# Mutating a nanobody against RaiA

Our target is the ribosome-associated translation inhibitor RaiA, from Pseudomonadota: METPLQISFRNMDPSEAVEANVREKASKLERFFDRITSCRVVIEAPHRHHHKGKLYNVRIDLTVPGKELVVTHSGPGNHAHEDVYVAIRDAFGAAARQLEDHARKIREA

Our starting nanobody, numbered sequentially along its chain: QVQLVESGGGLVQAGGSLRLSCAASGSISDFIFMGWYRQAPGKQRELVAAISSGGYIKYADSVKGRFTLSRDNAKNTVYLQMNSLKPEDTAVYYCNVWDDEDYWGQGTQVTVSS

Computed backbone of the complex, before any changes:
Amino acid sequence: METPLQISFRNMDPSEAVEANVREKASKLERFFDRITSCRVVIEAPHRHHHKGKLYNVRIDLTVPGKELVVTHSGPGNHAHEDVYVAIRDAFGAAARQLEDHARKIREA
Amino acid sequence: QVQLVESGGGLVQAGGSLRLSCAASGSISDFIFMGWYRQAPGKQRELVAAISSGGYIKYADSVKGRFTLSRDNAKNTVYLQMNSLKPEDTAVYYCNVWDDEDYWGQGTQVTVSS
């Protein structure tokens, strides 16, 4: 992967499996969008004692020429090991849609 | 749920042409990208061509000018017209739709003989 990628974990220990999944999704973005200059991903686990923090949260910050794109997506409430992967999938899907929309606007200008 | 059916693969001599089609069942109007990947024996799967929902088309450098991707929205079908085929184009070609989920077809073999 040519683009610098930074992965951070909040309220959880780093996980090699989660990190590998994020790297796979980020590589997919880079294959379609060749003007990404940086990608930063923050994964936050649910907080047991906070009502608002009961879901995984994934934030993706992307840098493209002239703009930063930010995506935040909450996971499902299934309280399952797989919840983090659903959150990552959905966050990267949203990021890809924003990148396509940005590229379309540039092409039409 | 989306199901993808590829067709149009086969054996062809170098310099020849083939047209691949991928018919999708279900609604794909909200897709991010639709297109084709290929994988030769012992190599990684690589992007060949893909079209975004907004009409942007990306081609691999190795196929630019020879392959043309098109889409028929009325039939939920994408086509890959492959002209001036070379032996190095030999691979299994996979249809792919990215709509938050990744959907893949079963693959169709393309063999280009010299």

Nothing here is measured: every structure and every effect on binding is a computational prediction.

## Lys58Tyr

We begin in the binder's CDR2, where Lys58 lies against target Phe32 and forms a salt bridge with target Asp34. With tyrosine there, the variant is predicted to bind worse than the parent sequence. Its placement is too uncertain to read contacts from, but a neutral ring cannot form that salt bridge, which is a plausible cost.

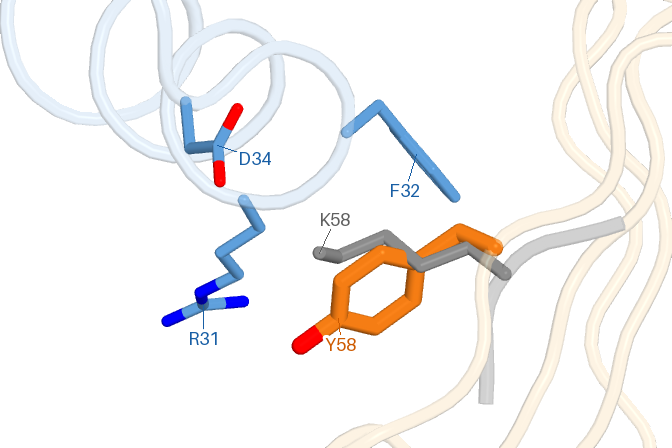
Lys58Tyr near target Arg31, Phe32 and Asp34, with the old side chain gray, the new one orange and target residues blue. These views use one predicted model apiece and draw its polar contacts as dashes; the discussion ignores those that don't recur across predictions.

## Asp102Glu

In CDR3, binder Asp102 pairs its charge with target Lys28. Lengthening it to glutamate leaves predicted binding about the same, so we keep aspartate. We have no reliable model of the new contacts, though retaining the negative charge may be enough.

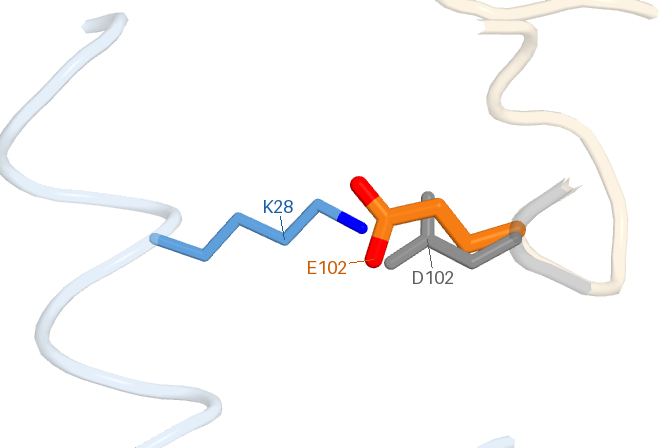
Asp102Glu beside target Lys28, with the variant overlaid on the parent's pose.

## Ser52His

Back in CDR2, binder Ser52 rests against target Glu100 and hydrogen-bonds to it. The histidine variant comes out behind in the prediction. Its position is unresolved, but a ring may be too bulky so close to the target's helix.

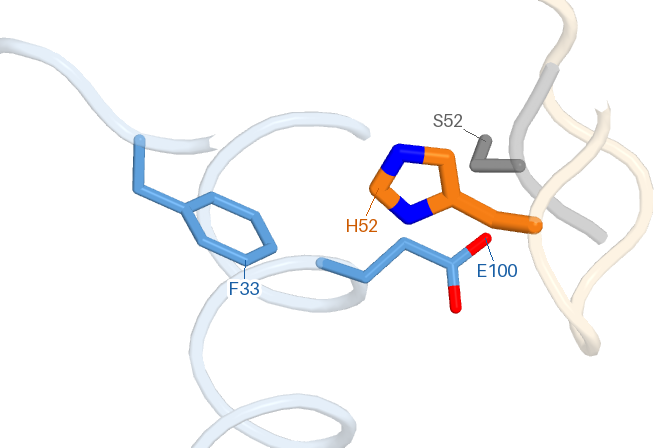
Ser52His with target Phe33 and Glu100.

## Ser52Thr/Gly55Leu

Now binder Ser52, the partner of target Glu100, becomes threonine, while nearby Gly55, which has no consistent target contact, becomes leucine. The prediction is essentially level, and neither mutation is kept. Threonine preserves a hydroxyl on a small side chain, but without a dependable structure we cannot say how it is used.

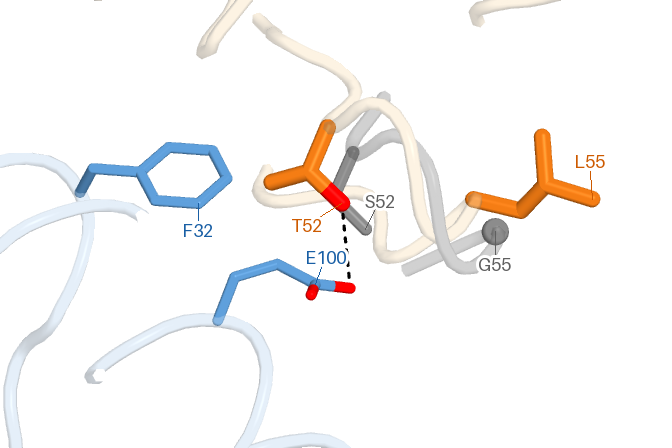
Ser52Thr/Gly55Leu with target Phe32 and Glu100.

## Trp98Phe

The binder's Trp98, in CDR3, spreads across target Lys28, Leu29, Phe32 and Ala96. Put phenylalanine in its place, and the nanobody is predicted to bind worse. The docking is uncertain, but the smaller ring probably covers less of this largely nonpolar patch.

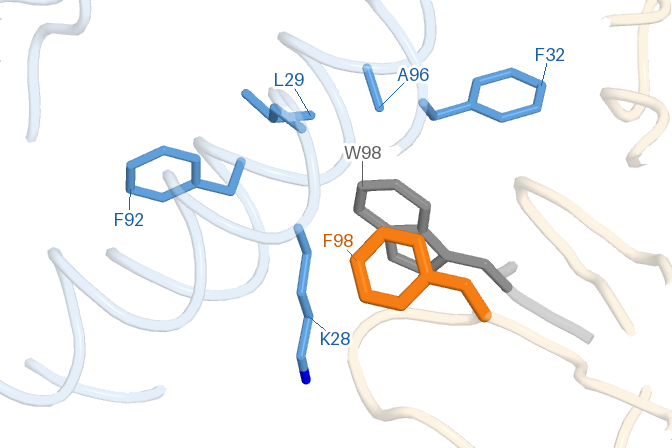
Trp98Phe among target Lys28, Leu29, Phe32, Phe92 and Ala96.

## Ser53Gly

Binder Ser53, in CDR2, only grazes target Glu100. Trimming it to glycine makes no appreciable difference to predicted binding, so serine stays. Glycine is just as marginal a contact. Elsewhere, binder Trp98 reaches target Phe92 and binder Asp100 gains a backbone hydrogen bond with target Arg89, with no evident net benefit.

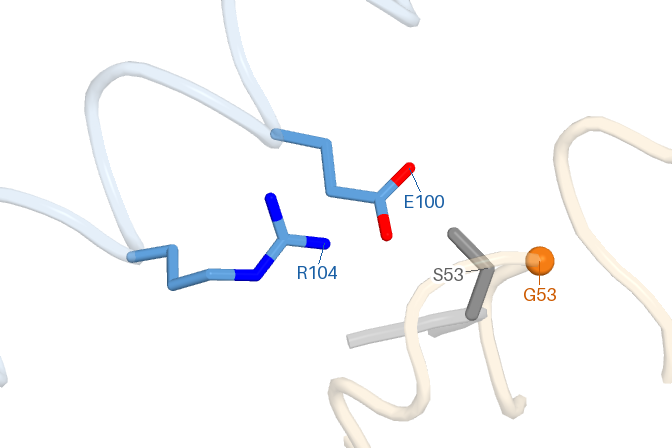
Ser53Gly near target Glu100 and Arg104.

## Phe33Ser

Both chains have a Phe33. The binder's, in CDR1, sits against the target's Phe32 and Phe33, and here we change it to serine. This variant roughly ties with the parent sequence in the prediction and is not retained. We might expect a penalty for removing an aromatic contact, and the model is too uncertain to explain its absence.

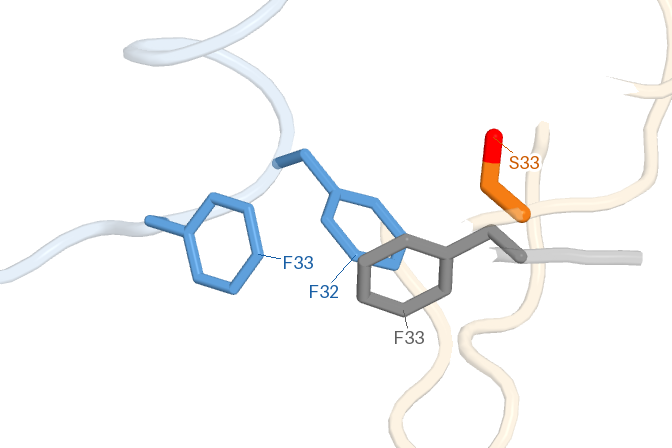
Binder Phe33Ser facing target Phe32 and Phe33.

## Glu101Ile/Asp102Leu

Binder Glu101 and Asp102 form salt bridges from CDR3 to target Arg89 and Lys28, respectively. Replacing them with isoleucine and leucine gives a variant that is predicted to bind worse. No trustworthy pose emerges, but hydrocarbon side chains cannot complement those positive charges. That is a likely reason, although we cannot divide the loss between the mutations.

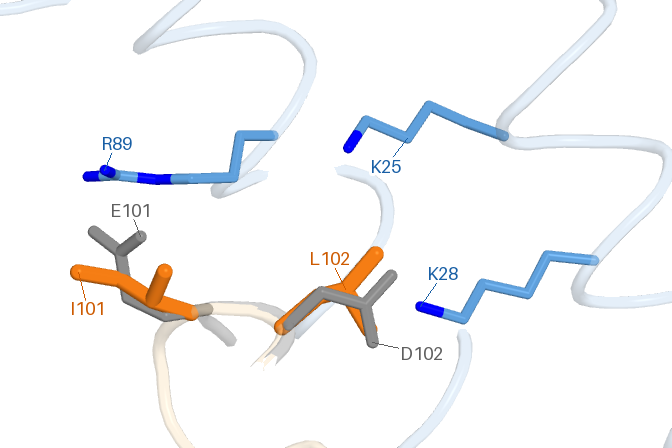
Glu101Ile/Asp102Leu near target Lys25, Lys28 and Arg89, with the variant overlaid on the parent's pose.

## Phe33Tyr/Glu101Tyr

Next, tyrosine replaces both binder Phe33, which meets target Phe32 and Phe33, and binder Glu101, the partner of target Arg89. Predicted binding holds roughly steady, and the parent sequence stands. The new contacts cannot be assigned. The result hints that the bridge to Arg89 is dispensable, unless the tyrosines compensate for its loss.

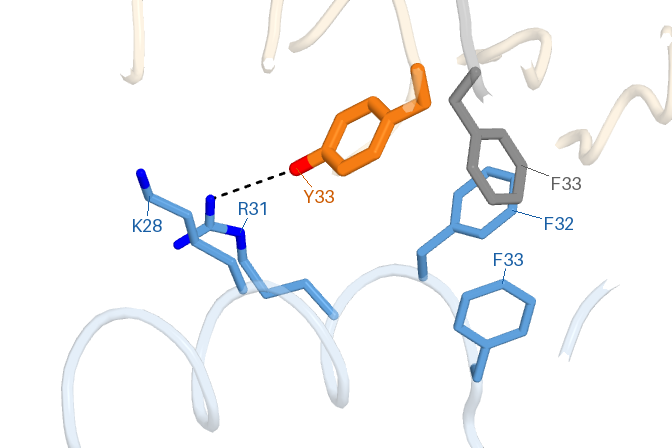
The binder's Phe33Tyr mutation with target Lys28, Arg31, Phe32 and Phe33.

## Asp30Gly

In CDR1, binder Asp30 makes only glancing contact with target Arg97. Glycine here comes out about even in the prediction and is not adopted. It too just brushes Arg97, suggesting that the aspartate contributes little despite the opposite charge nearby.

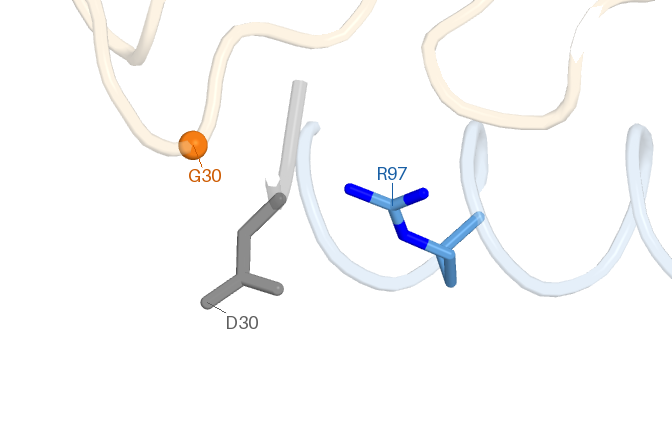
Asp30Gly beside target Arg97.

## Trp98Arg/Asp102Glu

This variant puts arginine in place of binder Trp98, which covers target Lys28, Leu29, Phe32 and Ala96, and glutamate in place of binder Asp102, which pairs with that same lysine. It comes out behind in the prediction, with no well-defined placement. Since Asp102Glu alone changes little, suspicion falls on Trp98Arg. It removes the broad ring and could bring a positive charge close to target Lys28.

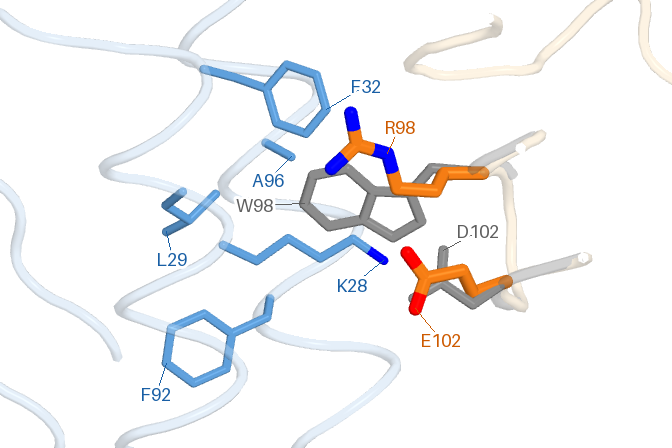
Trp98Arg/Asp102Glu with target Lys28, Leu29, Phe32, Phe92 and Ala96, the variant overlaid on the parent's pose.

## Ser52Ala/Gly54Arg

Binder Ser52 and Gly54 both hydrogen-bond with target Glu100, the glycine through the backbone. With alanine at 52 and arginine at 54, the nanobody is predicted to bind better, and this becomes our parent sequence.

Binder Ala52 nestles against target Phe32 and Glu100. Binder Arg54 lies along target Arg97 and Glu100, makes backbone hydrogen bonds with Glu100 and Arg104, and forms a salt bridge with target Asp101. Its neighbors join in: binder Gly55 and Tyr56 gain backbone hydrogen bonds with Glu100, and Tyr56 meets Phe32. A more closely seated CDR2 seems to outweigh the like charges of Arg54 and Arg97, as well as binder Trp98's lost contact with Phe32. Neither mutation is tested alone, so the credit belongs to the pair.

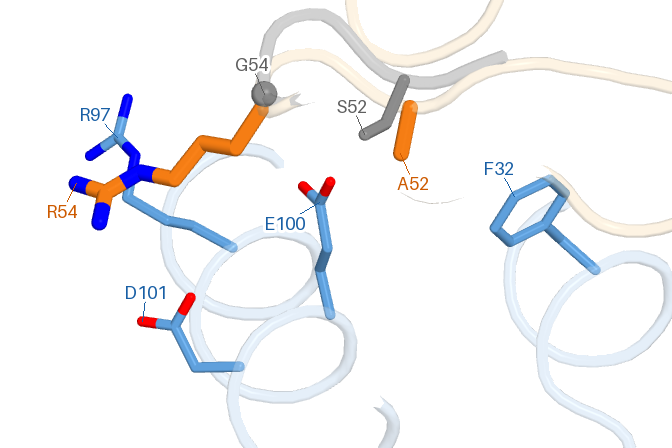
Ser52Ala/Gly54Arg with target Phe32, Arg97, Glu100 and Asp101, the earlier binder overlaid on the new pose.

## Ser53Asn/Tyr56Gly

In this parent sequence, binder Ser53 skims target Glu100. Binder Tyr56 touches target Phe32, Glu100, Ala103, Arg104 and Arg107, hydrogen-bonding to Arg107 and, through the backbone, to Glu100. Changing them to asparagine and glycine yields a variant predicted to bind far worse. We cannot place it reliably. Stripping away the large side chain at 56 is the likelier cause, and glycine may also loosen the loop, but asparagine could contribute.

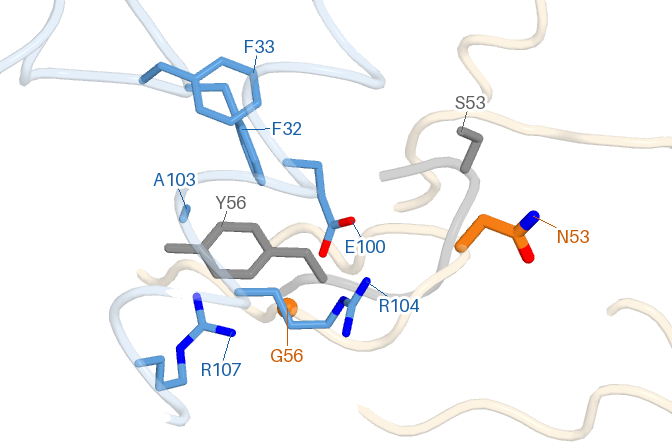
Ser53Asn/Tyr56Gly with target Phe32, Phe33, Glu100, Ala103, Arg104 and Arg107.

## Ser53Gly

We return to binder Ser53, still at the fringe of target Glu100, and try glycine in the remodeled CDR2. The prediction hardly moves, and serine remains. Glycine keeps the faint contact, while binder Asp102 loses its packing against target Lys28. Again, the serine side chain appears to add little.

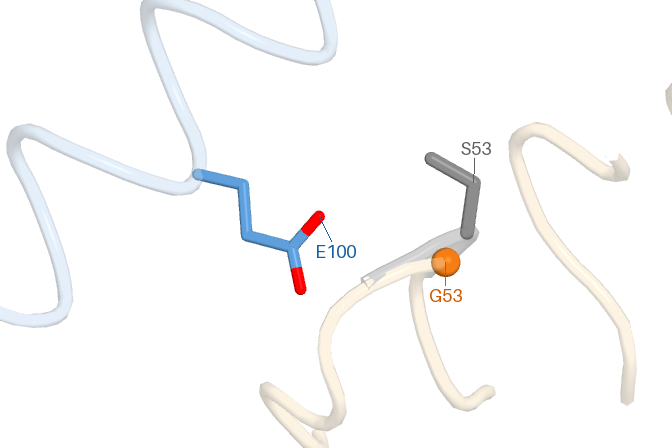
Ser53Gly next to target Glu100.

## Tyr56Leu

Binder Tyr56 stretches from target Phe32 and Glu100 to Ala103, Arg104 and Arg107. Here we substitute leucine. The variant comes out ahead in the prediction and takes over as the parent sequence.

Leucine keeps the contacts with Phe32 and Glu100, including the backbone hydrogen bond, and gives up the rest. Meanwhile, binder Ser53 hydrogen-bonds to target Glu100, the binder's framework Leu47 meets target Arg31, and binder Arg54 moves clear of target Arg97. Perhaps a compact hydrophobic group supplies the packing that matters, which glycine cannot, while letting the loop settle more comfortably.

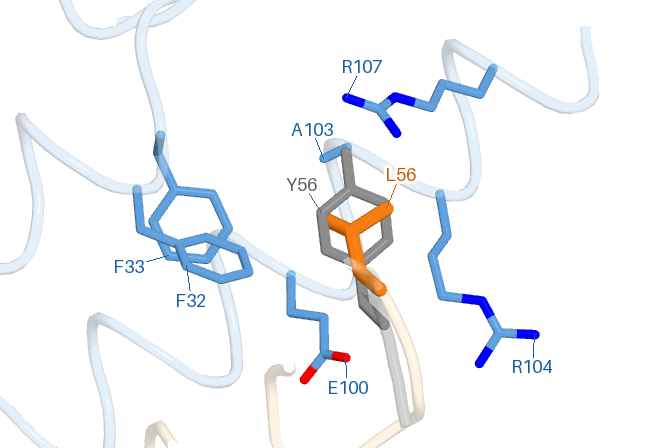
Tyr56Leu with target Phe32, Phe33, Glu100, Ala103, Arg104 and Arg107.

## Ser53Pro

Binder Ser53 now hydrogen-bonds with target Glu100 through both side chain and backbone. Proline at this position is predicted to bind worse. It is left with only a slight touch on Glu100. Binder Phe33 gains target Ala96, but binder Ile32 and Leu47 lose target Gly93 and Arg31, respectively. Because glycine is tolerated in earlier parents, I suspect proline's rigid ring and missing backbone NH more than the absent hydroxyl.

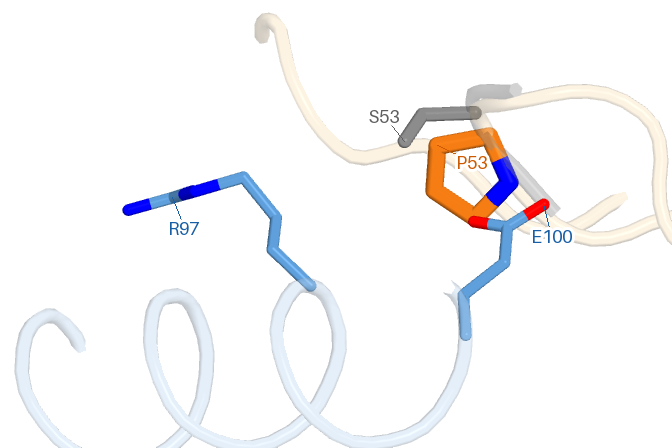
Ser53Pro near target Arg97 and Glu100.

## Asp99Ser

Binder Asp99, in CDR3, has no lasting contact with the target. When serine replaces it, the design is predicted to bind better, so we carry the mutation forward.

The serine only just reaches target Arg89. Binder Arg54 returns to the side of target Arg97, binder Ser53 loses its hydrogen bonds with target Glu100, and binder Asp100 leaves Arg89. These contacts do not explain the gain. Removing one charge from a very acidic loop might favor its bound shape, but that is conjecture.

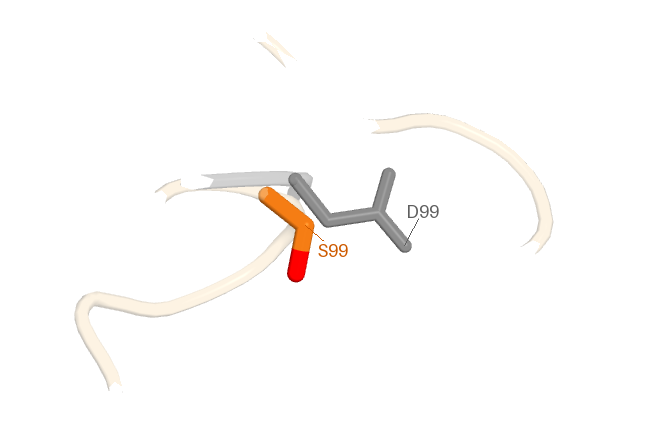
Asp99Ser, with no target residue near enough to be drawn.

## Lys58Phe

Binder Lys58 still leans on target Phe32 and pairs with target Asp34. With phenylalanine instead, the variant comes out far behind in the prediction. The ring meets target Phe32 and Phe33, and binder Leu47 also reaches Phe32, but the salt bridge is gone. Binder Ala52 and Leu56 lose Phe32, and binder Phe33 loses target Leu29. Together with the tyrosine variant, this suggests that the charge at 58 matters and that a ring there may disturb neighboring contacts.

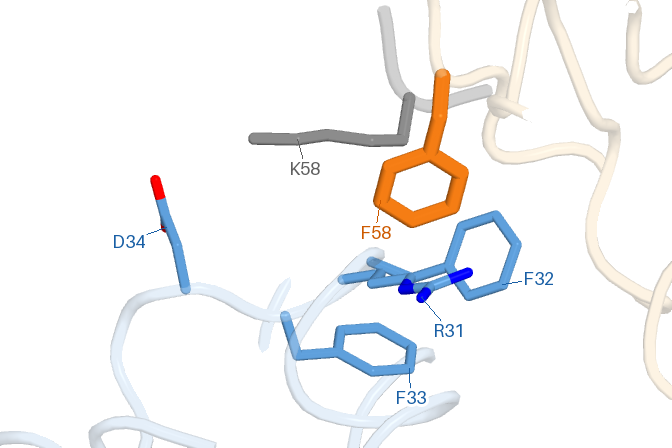
Lys58Phe with target Arg31, Phe32, Phe33 and Asp34.

## What the predictions favor against RaiA

Our best design carries Ser52Ala/Gly54Arg/Tyr56Leu/Asp99Ser: QVQLVESGGGLVQAGGSLRLSCAASGSISDFIFMGWYRQAPGKQRELVAAIASRGLIKYADSVKGRFTLSRDNAKNTVYLQMNSLKPEDTAVYYCNVWSDEDYWGQGTQVTVSS

It is predicted to bind far better than the starting nanobody, although its modeled interface is only moderately certain.

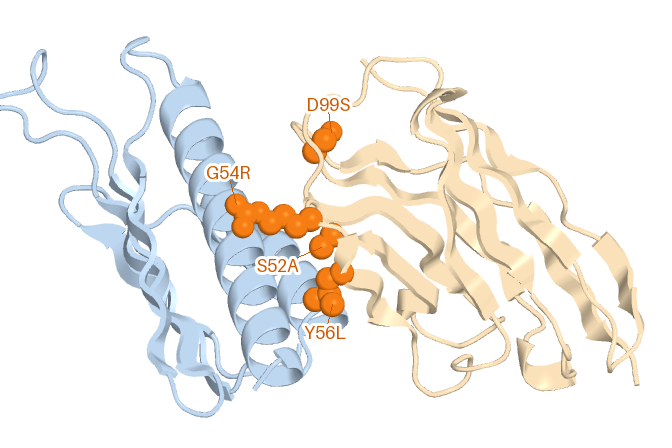
The whole final complex, with the target pale blue, the binder pale orange and the side chains that differ from the start as orange spheres.

The predictions favor a binder that surrounds target Phe32 with nonpolar surface, here from binder Phe33, Ala50, Ala52, Leu56 and the stem of Lys58. Position 52 seems to need a small side chain, and 56 does best with leucine. Binder Phe33 is more forgiving than its contacts suggest. Binder position 98 favors the broad ring of tryptophan, which finally lies against target Lys25, Lys28, Leu29 and Phe92.

Around that core, the models favor backbone hydrogen bonds from CDR2 to target Glu100, along with complementary charges: binder Lys58 for target Asp34, an acidic residue at binder 102 for target Lys28, and binder Arg54, introduced together with Ala52, for target Asp101. Serine is preferred to aspartate at binder 99, for reasons that remain unclear.

In the binder, the predictions argue against aromatic rings at 58, histidine at 52, proline at 53, and phenylalanine or arginine at 98. They also disfavor combining Ser53Asn with Tyr56Gly, or replacing the acids at both 101 and 102 with hydrophobic residues.